The starting design is a 124-residue nanobody that sits against a strand and a neighboring helix of its target, a sulfur carrier protein.

Target sequence: MSTISVNGKNLQTTHQTVQLVINELGLSQGRYAVEVDGELTPKSELAQLRIVEGMNIEVVQAVGGG

Starting nanobody: QVQLVESGGGLVQPGGSLRLSCAASGFIFDKDAMNWVRQPPGKGLEWVSGISGTGSLLTYADSVEGRFTIIRDNDKKMVYLQMTSLKTEDTAVYYCAREVNPGRFGSGGGLDVEGQGTQVTVSS

Backbone model:
Amino acid sequence: MSTISVNGKNLQTTHQTVQLVINELGLSQGRYAVEVDGELTPKSELAQLRIVEGMNIEVVQAVGGG
Amino acid sequence: QVQLVESGGGLVQPGGSLRLSCAASGFIFDKDAMNWVRQPPGKGLEWVSGISGTGSLLTYADSVEGRFTIIRDNDKKMVYLQMTSLKTEDTAVYYCAREVNPGRFGSGGGLDVEGQGTQVTVSS
């Protein structure tokens, strides 16, 4: 179990990847962008990006689509 | 008919421990994030801890992290709060609550407080 931060909120998780965390948080719907530890991370990489202790994740979602 | 029934509260000295229970019925329990909230005397509701439907995401208020543990048993439709190292400021009525926006764990969207709560009193 790892302690991480998502959008400034600390949480503990057993998920192995960033994609799984974002999915269960409900943040993967619609258009969004992800920064991991301050670096923009392509969405295609999230399923293989392993969770590590202390990781900081920011998810920015588009409102209204347009 | 959503029902949430809290129990396990009591009077305990500072440094003590209690385990609160929440029995849930009337909804698909394993899909909903569950939370503990508390209401200290004369104050509004304060969020304490949350757990995702699968149990794979856990969150705690800063004031309780390291002292409280949220646990769920989806087979029994139960949520627990294991409290240790209790302080006088933990005195409150504790409620379990469903997230009103299912699937959005940690969104801050609001919590469905249905039960009567269970009183925890920490006093020397």

Numbering is sequential along each chain, with no antibody scheme. The binder's CDR2 region supplies most of the interface. S52 and T54 hydrogen-bond to target E24 on the helix, while the backbones of S56 and L58 pair with target T14 and Q12. L57 lies between strand and helix, against target T13, H15, V21, E24 and L25. T59 and Y60 rest along the strand, and F105 of CDR3 meets target L25.

All structures and binding effects described here are computed, not measured.

## Mutant 1: T54Y, L57Y, G103Y

Together, T54Y, L57Y and G103Y are computed to be unfavorable. T54 gives up the small hydroxyl side chain that bonds to target E24, and a ring must fit where L57 nestled. Either could explain why the mutant has no reliable pose, as could the added bulk at 103.

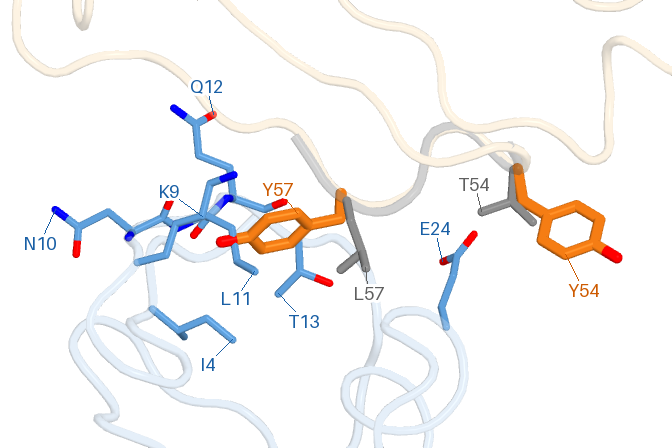
L57Y and T54Y laid onto the earlier pose, with old side chains gray, new ones orange, and target residues, including L11, T13 and E24, blue. In every panel, a dashed line is a polar contact in that particular model; a bond that most other predictions lack is treated as absent in the text.

## Mutant 2: L58T

With L58T, predicted binding is weaker. Leucine lay against target M1 and Q12, and with threonine the binder cannot be placed confidently. The shorter, more polar side chain may give the backbone pairing too little support in this design.

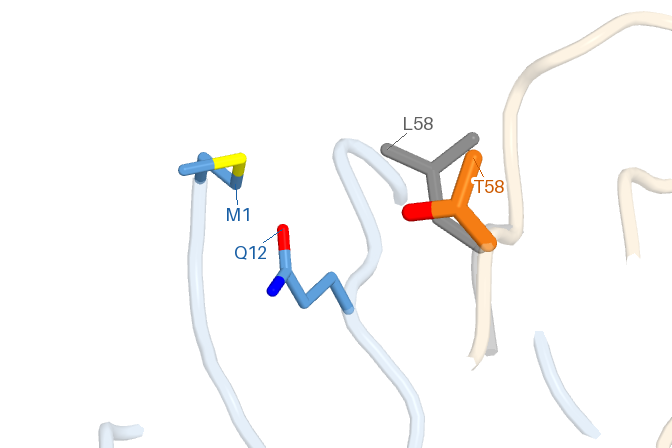
L58T beside target M1 and Q12.

## Mutant 3: T59Y

T59Y comes out behind in the prediction. Threonine rested on target K9 and L11, and the pose becomes uncertain with tyrosine, perhaps because the ring is too large to lie along the strand.

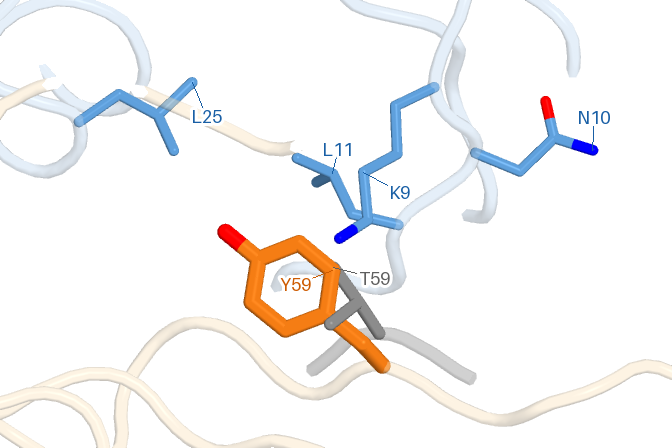
T59Y with target K9, N10, L11 and L25.

## Mutant 4: S56T, L58W, G103Y

The combination of S56T, L58W and G103Y is predicted to be deleterious. S56 and L58 both held the target through backbone hydrogen bonds, and no dependable pose remains. Larger side chains may obstruct that close approach, though no single substitution can be blamed.

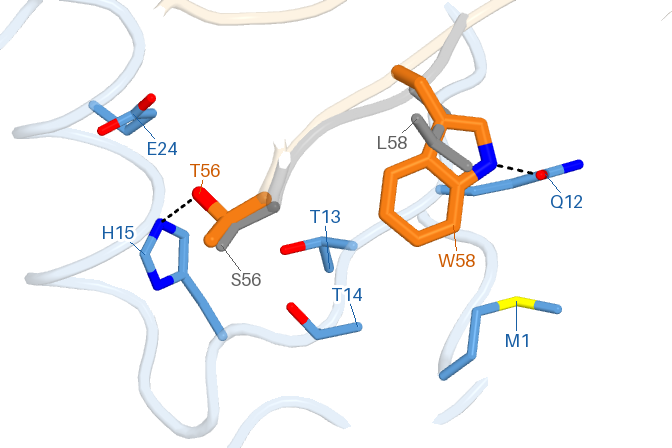
S56T and L58W near target M1, Q12, T14 and H15.

## Mutant 5: G53Q

G53Q leaves predicted binding essentially unchanged. Glycine only grazes target E24, and glutamine does no more, so its amide apparently finds no useful partner. The starting sequence remains the working design.

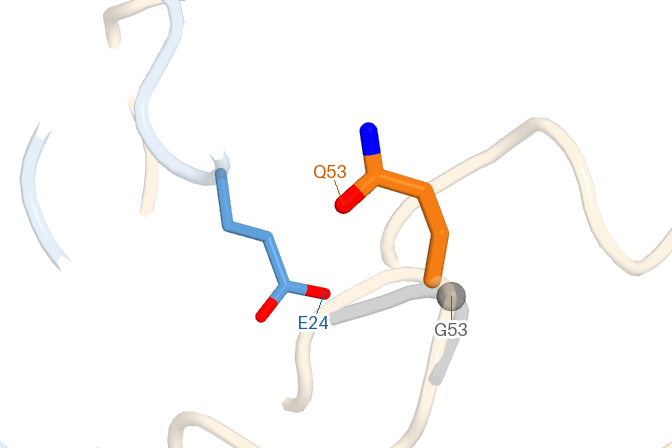
G53Q next to target E24.

## Mutant 6: S52N, S56K, G103P

Predicted binding is reduced by S52N, S56K and G103P. The two serines offered hydrogen bonds to target E24 and T14, and the mutant has no well-defined placement. Longer side chains may not fit these close contacts, and proline may also restrict CDR3.

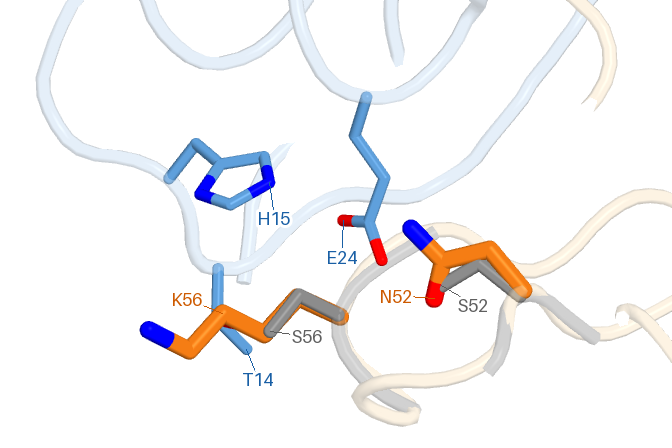
S56K and S52N overlaid on the earlier pose, with target T14, H15 and E24.

## Mutant 7: S56A

S56A is computed to be strongly favorable. Alanine keeps the backbone hydrogen bonds to target T13 and T14 and still lies against H15. The side-chain bond to target T14 disappears, as does the contact of binder T59 with target K9.

These losses do not explain the gain. One possibility is that the serine hydroxyl costs more to remove from water than its hydrogen bond repays. S56A enters the working design.

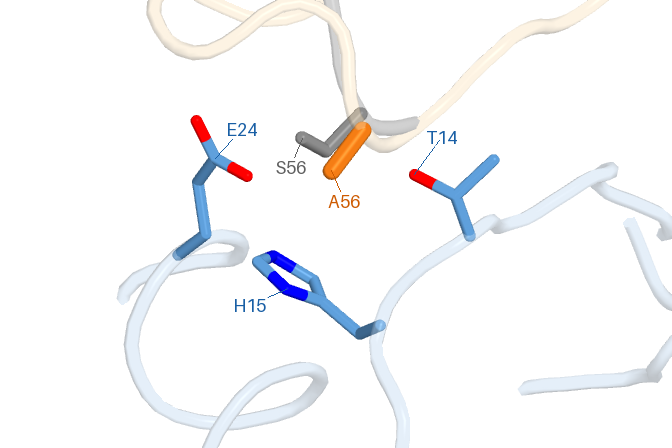
S56A among target T14, H15 and E24.

## Mutant 8: T54S, L58I, G103K

With T54S, L58I and G103K added, predicted binding is improved. S54 retains the hydrogen bonds to target E24 without threonine's packing. I58 keeps the backbone pairing with target Q12 but sheds leucine's side-chain contacts.

In CDR3, where glycine only brushed target L25, K103 now rests on target G26, and binder P102 settles against target L25 and G26. This added surface plausibly helps, but the substitutions were not tested separately. All three are carried forward.

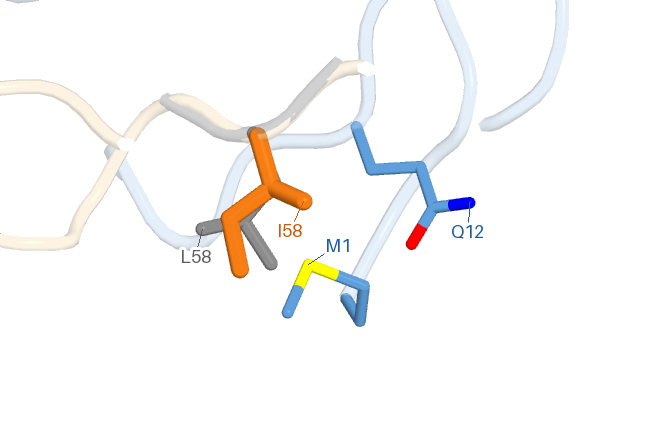
L58I alongside target M1 and Q12.

## Mutant 9: S107T

S107T is predicted to be neutral. Both residues merely skim target K9, so the extra methyl group seems to have nothing to cover. The working design keeps serine.

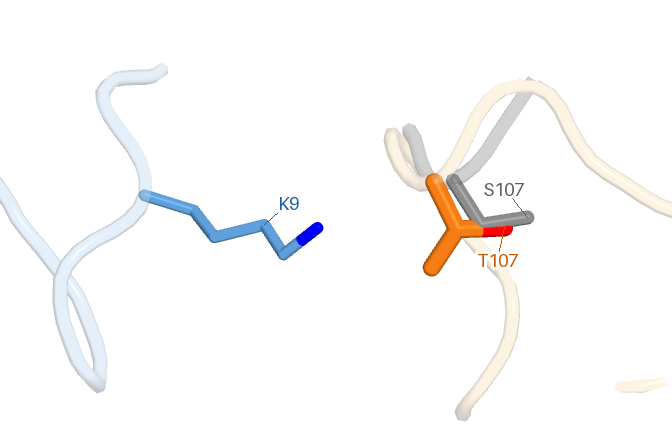
S107T near target K9.

## Mutant 10: A56S

The reversion A56S comes out behind in the prediction. Serine regains its side-chain hydrogen bond to target T14 and keeps the other contacts. Alanine is thus preferred in two backgrounds, a reminder that an additional hydrogen bond need not be a net gain.

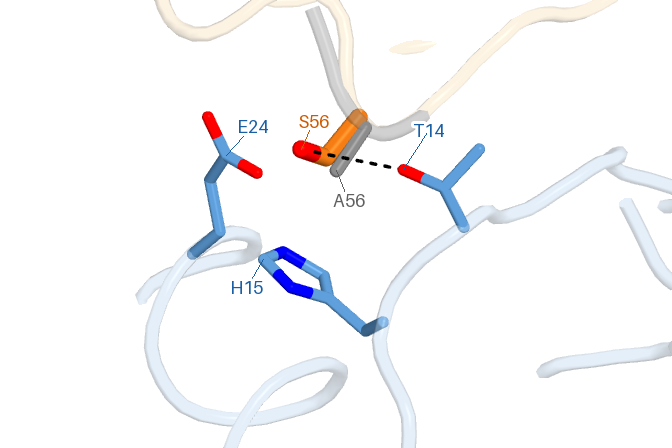
A56S with target T14, H15 and E24.

## Mutant 11: G53A, A56S, I58M

Predicted binding is much weaker with G53A, A56S and I58M. The pose that paired positions 56 and 58 with the target backbone is no longer assured. A56S alone preserved that pairing, which suggests that the other substitutions add to the damage.

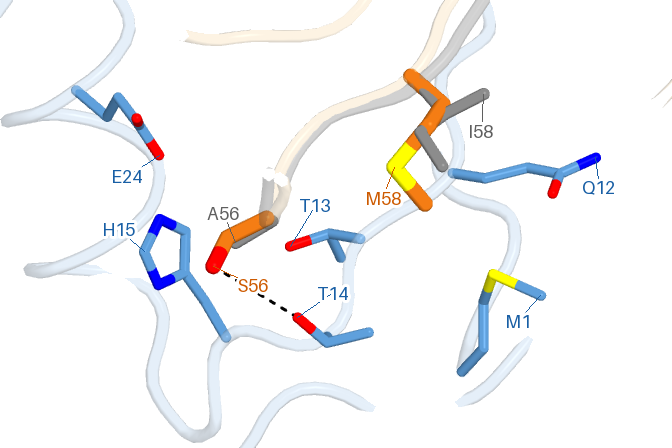
A56S and I58M by target M1, Q12, T14 and H15.

## Mutant 12: G53K, A56V, L57W

G53K, A56V and L57W are jointly computed to be very unfavorable. A56 and L57 both lay against target H15, with the leucine also fitting against the helix. A branched valine and a large indole may overfill this space, and no credible pose emerges.

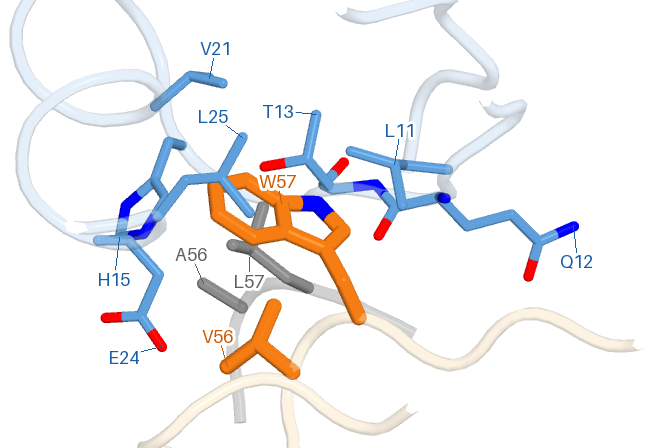
L57W and A56V amid target T13, H15, V21, E24 and L25.

## Mutant 13: G53K, I58Q, K103W

The mutant carrying G53K, I58Q and K103W falls far behind in the prediction. I58 paired with target Q12 and K103 touched target G26, but the new placement is too uncertain to show what replaces them. Glutamine's lower preference for an extended backbone is one possible factor.

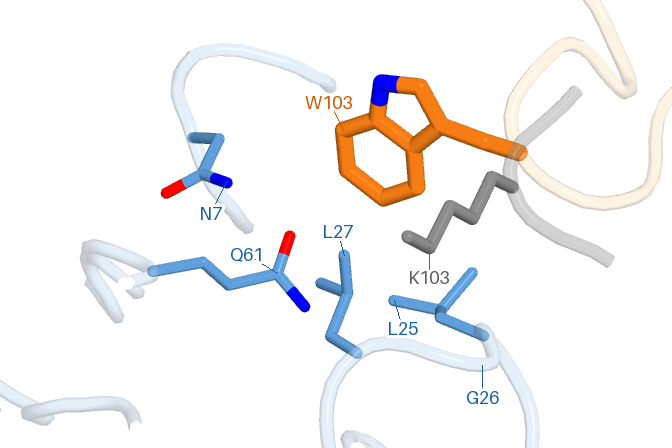
K103W with target N7, L25, G26, L27 and Q61.

## Mutant 14: S52D, A56D, L57R

Introducing S52D, A56D and L57R is predicted to be highly deleterious. An acid replaces a hydrogen-bond partner of target E24, another lands nearby, and arginine replaces the leucine covering target V21 and L25. Repulsion and buried charge are likely reasons that no firm pose is found.

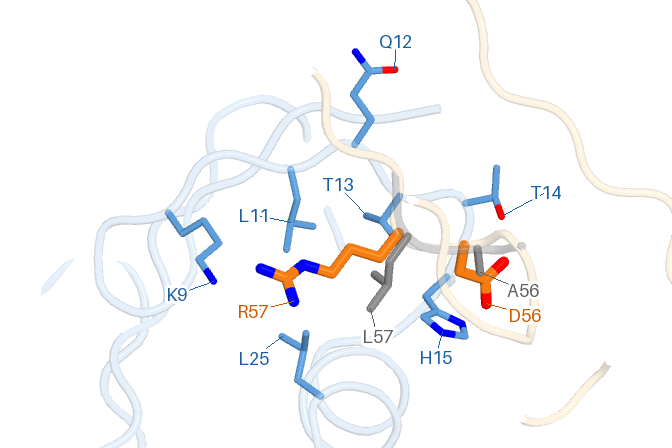
L57R and A56D laid onto the earlier pose, near target L11, T13, H15 and L25.

## Mutant 15: P102L

P102L sharply reduces predicted binding. Proline sat against target L25 and G26, whereas leucine makes only glancing contact with target E24 and L25. The compact ring probably both fits the end of the helix and shapes CDR3 in a way that a flexible side chain cannot.

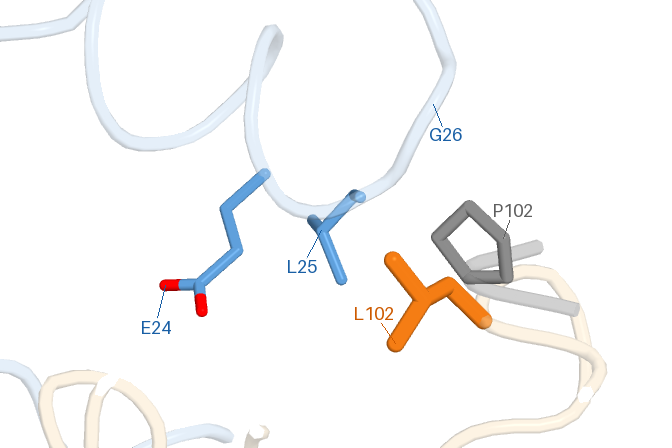
P102L beside target E24, L25 and G26.

## Mutant 16: A56G, V100K, K103F

With A56G, V100K and K103F, predicted binding is weaker. G56 keeps the backbone bonds but loses contact with target H15. F103 reaches target L27 as well as G26, and neither residue at 100 engages the target steadily. The missing alanine methyl is a plausible cause, though it is not isolated here.

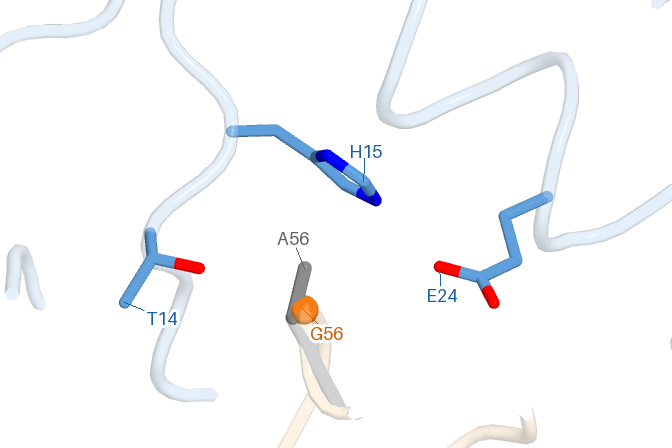
A56G near target T14, H15 and E24.

## Mutant 17: S54A, I58A, K103S

The set S54A, I58A and K103S is computed to be markedly unfavorable. It removes a hydroxyl that bonds to target E24, trims the residue paired with target Q12, and shortens the side chain on target G26. The pose becomes unreliable, possibly through the combined loss.

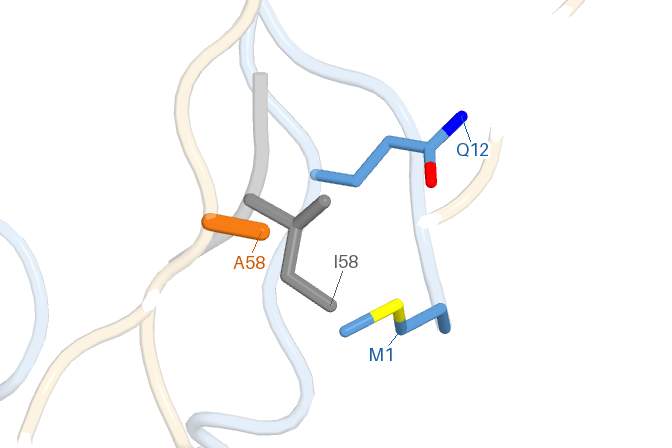
I58A next to target M1 and Q12.

## Mutant 18: S52R

S52R makes predicted binding much weaker. Serine hydrogen-bonded to target E24 at close range, and arginine yields no trustworthy pose. Although its charge complements glutamate, it is probably too long for the space.

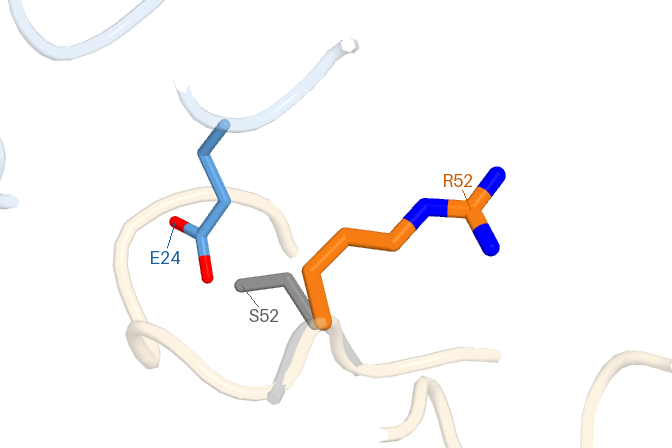
S52R overlaid on the earlier pose, with target E24.

## Mutant 19: I58T

I58T comes out about level in the prediction and is not adopted. Backbone pairing with target Q12 persists, binder L57 gains contact with target T13, and binder T59 hydrogen-bonds to the backbone of target N10. Threonine here was unfavorable in the starting design, so its effect appears to depend on the surrounding sequence and the residue it replaces.

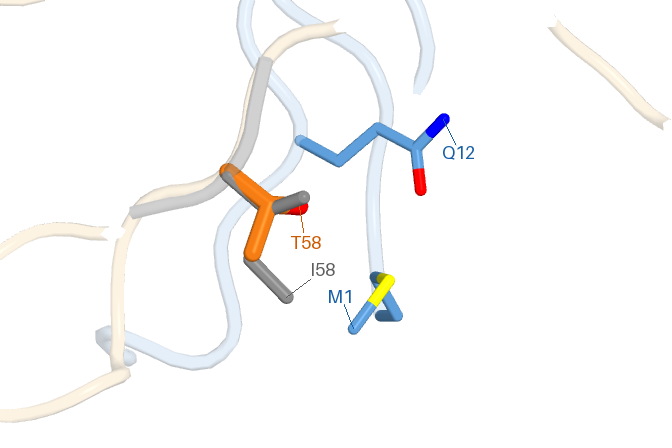
I58T with target M1 and Q12.

## The resulting design

The best design is mutant 8, which carries T54S, S56A, L58I and G103K. Its predicted binding is much stronger than that of the start, and its interface is modelled with confidence.

Final sequence: QVQLVESGGGLVQPGGSLRLSCAASGFIFDKDAMNWVRQPPGKGLEWVSGISGSGALITYADSVEGRFTIIRDNDKKMVYLQMTSLKTEDTAVYYCAREVNPKRFGSGGGLDVEGQGTQVTVSS

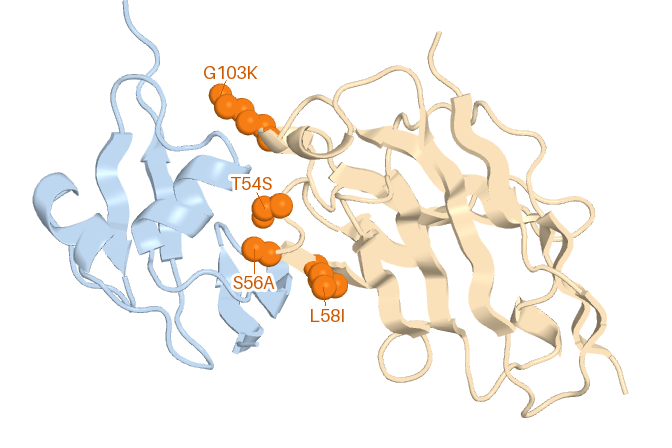
The whole final complex, with the target pale blue, the binder pale orange, and side chains that differ from the start as orange spheres.

## What this target wants

The predictions favor a binder that pairs its backbone with target Q12 to T14 while holding target E24 with small hydroxyl side chains at 52 and 54. Alanine is the best residue tried at 56, where it meets target H15. Leucine at 57 covers the helix's hydrophobic face, and its bulkier or charged replacements lost, though only in combinations. Position 58 accepts isoleucine or threonine in the final background.

In CDR3, the predictions favor proline at 102 against target L25 and G26. K103 adjoins it, and F105 covers target L25 while its backbone bonds to target K9. Modest changes at the fringe, such as G53Q and S107T, offer little. The changes to avoid are arginine at 52, serine at 56, tyrosine at 59, leucine at 102 and, more tentatively, added bulk or acidic groups across the closely fitted CDR2 contact.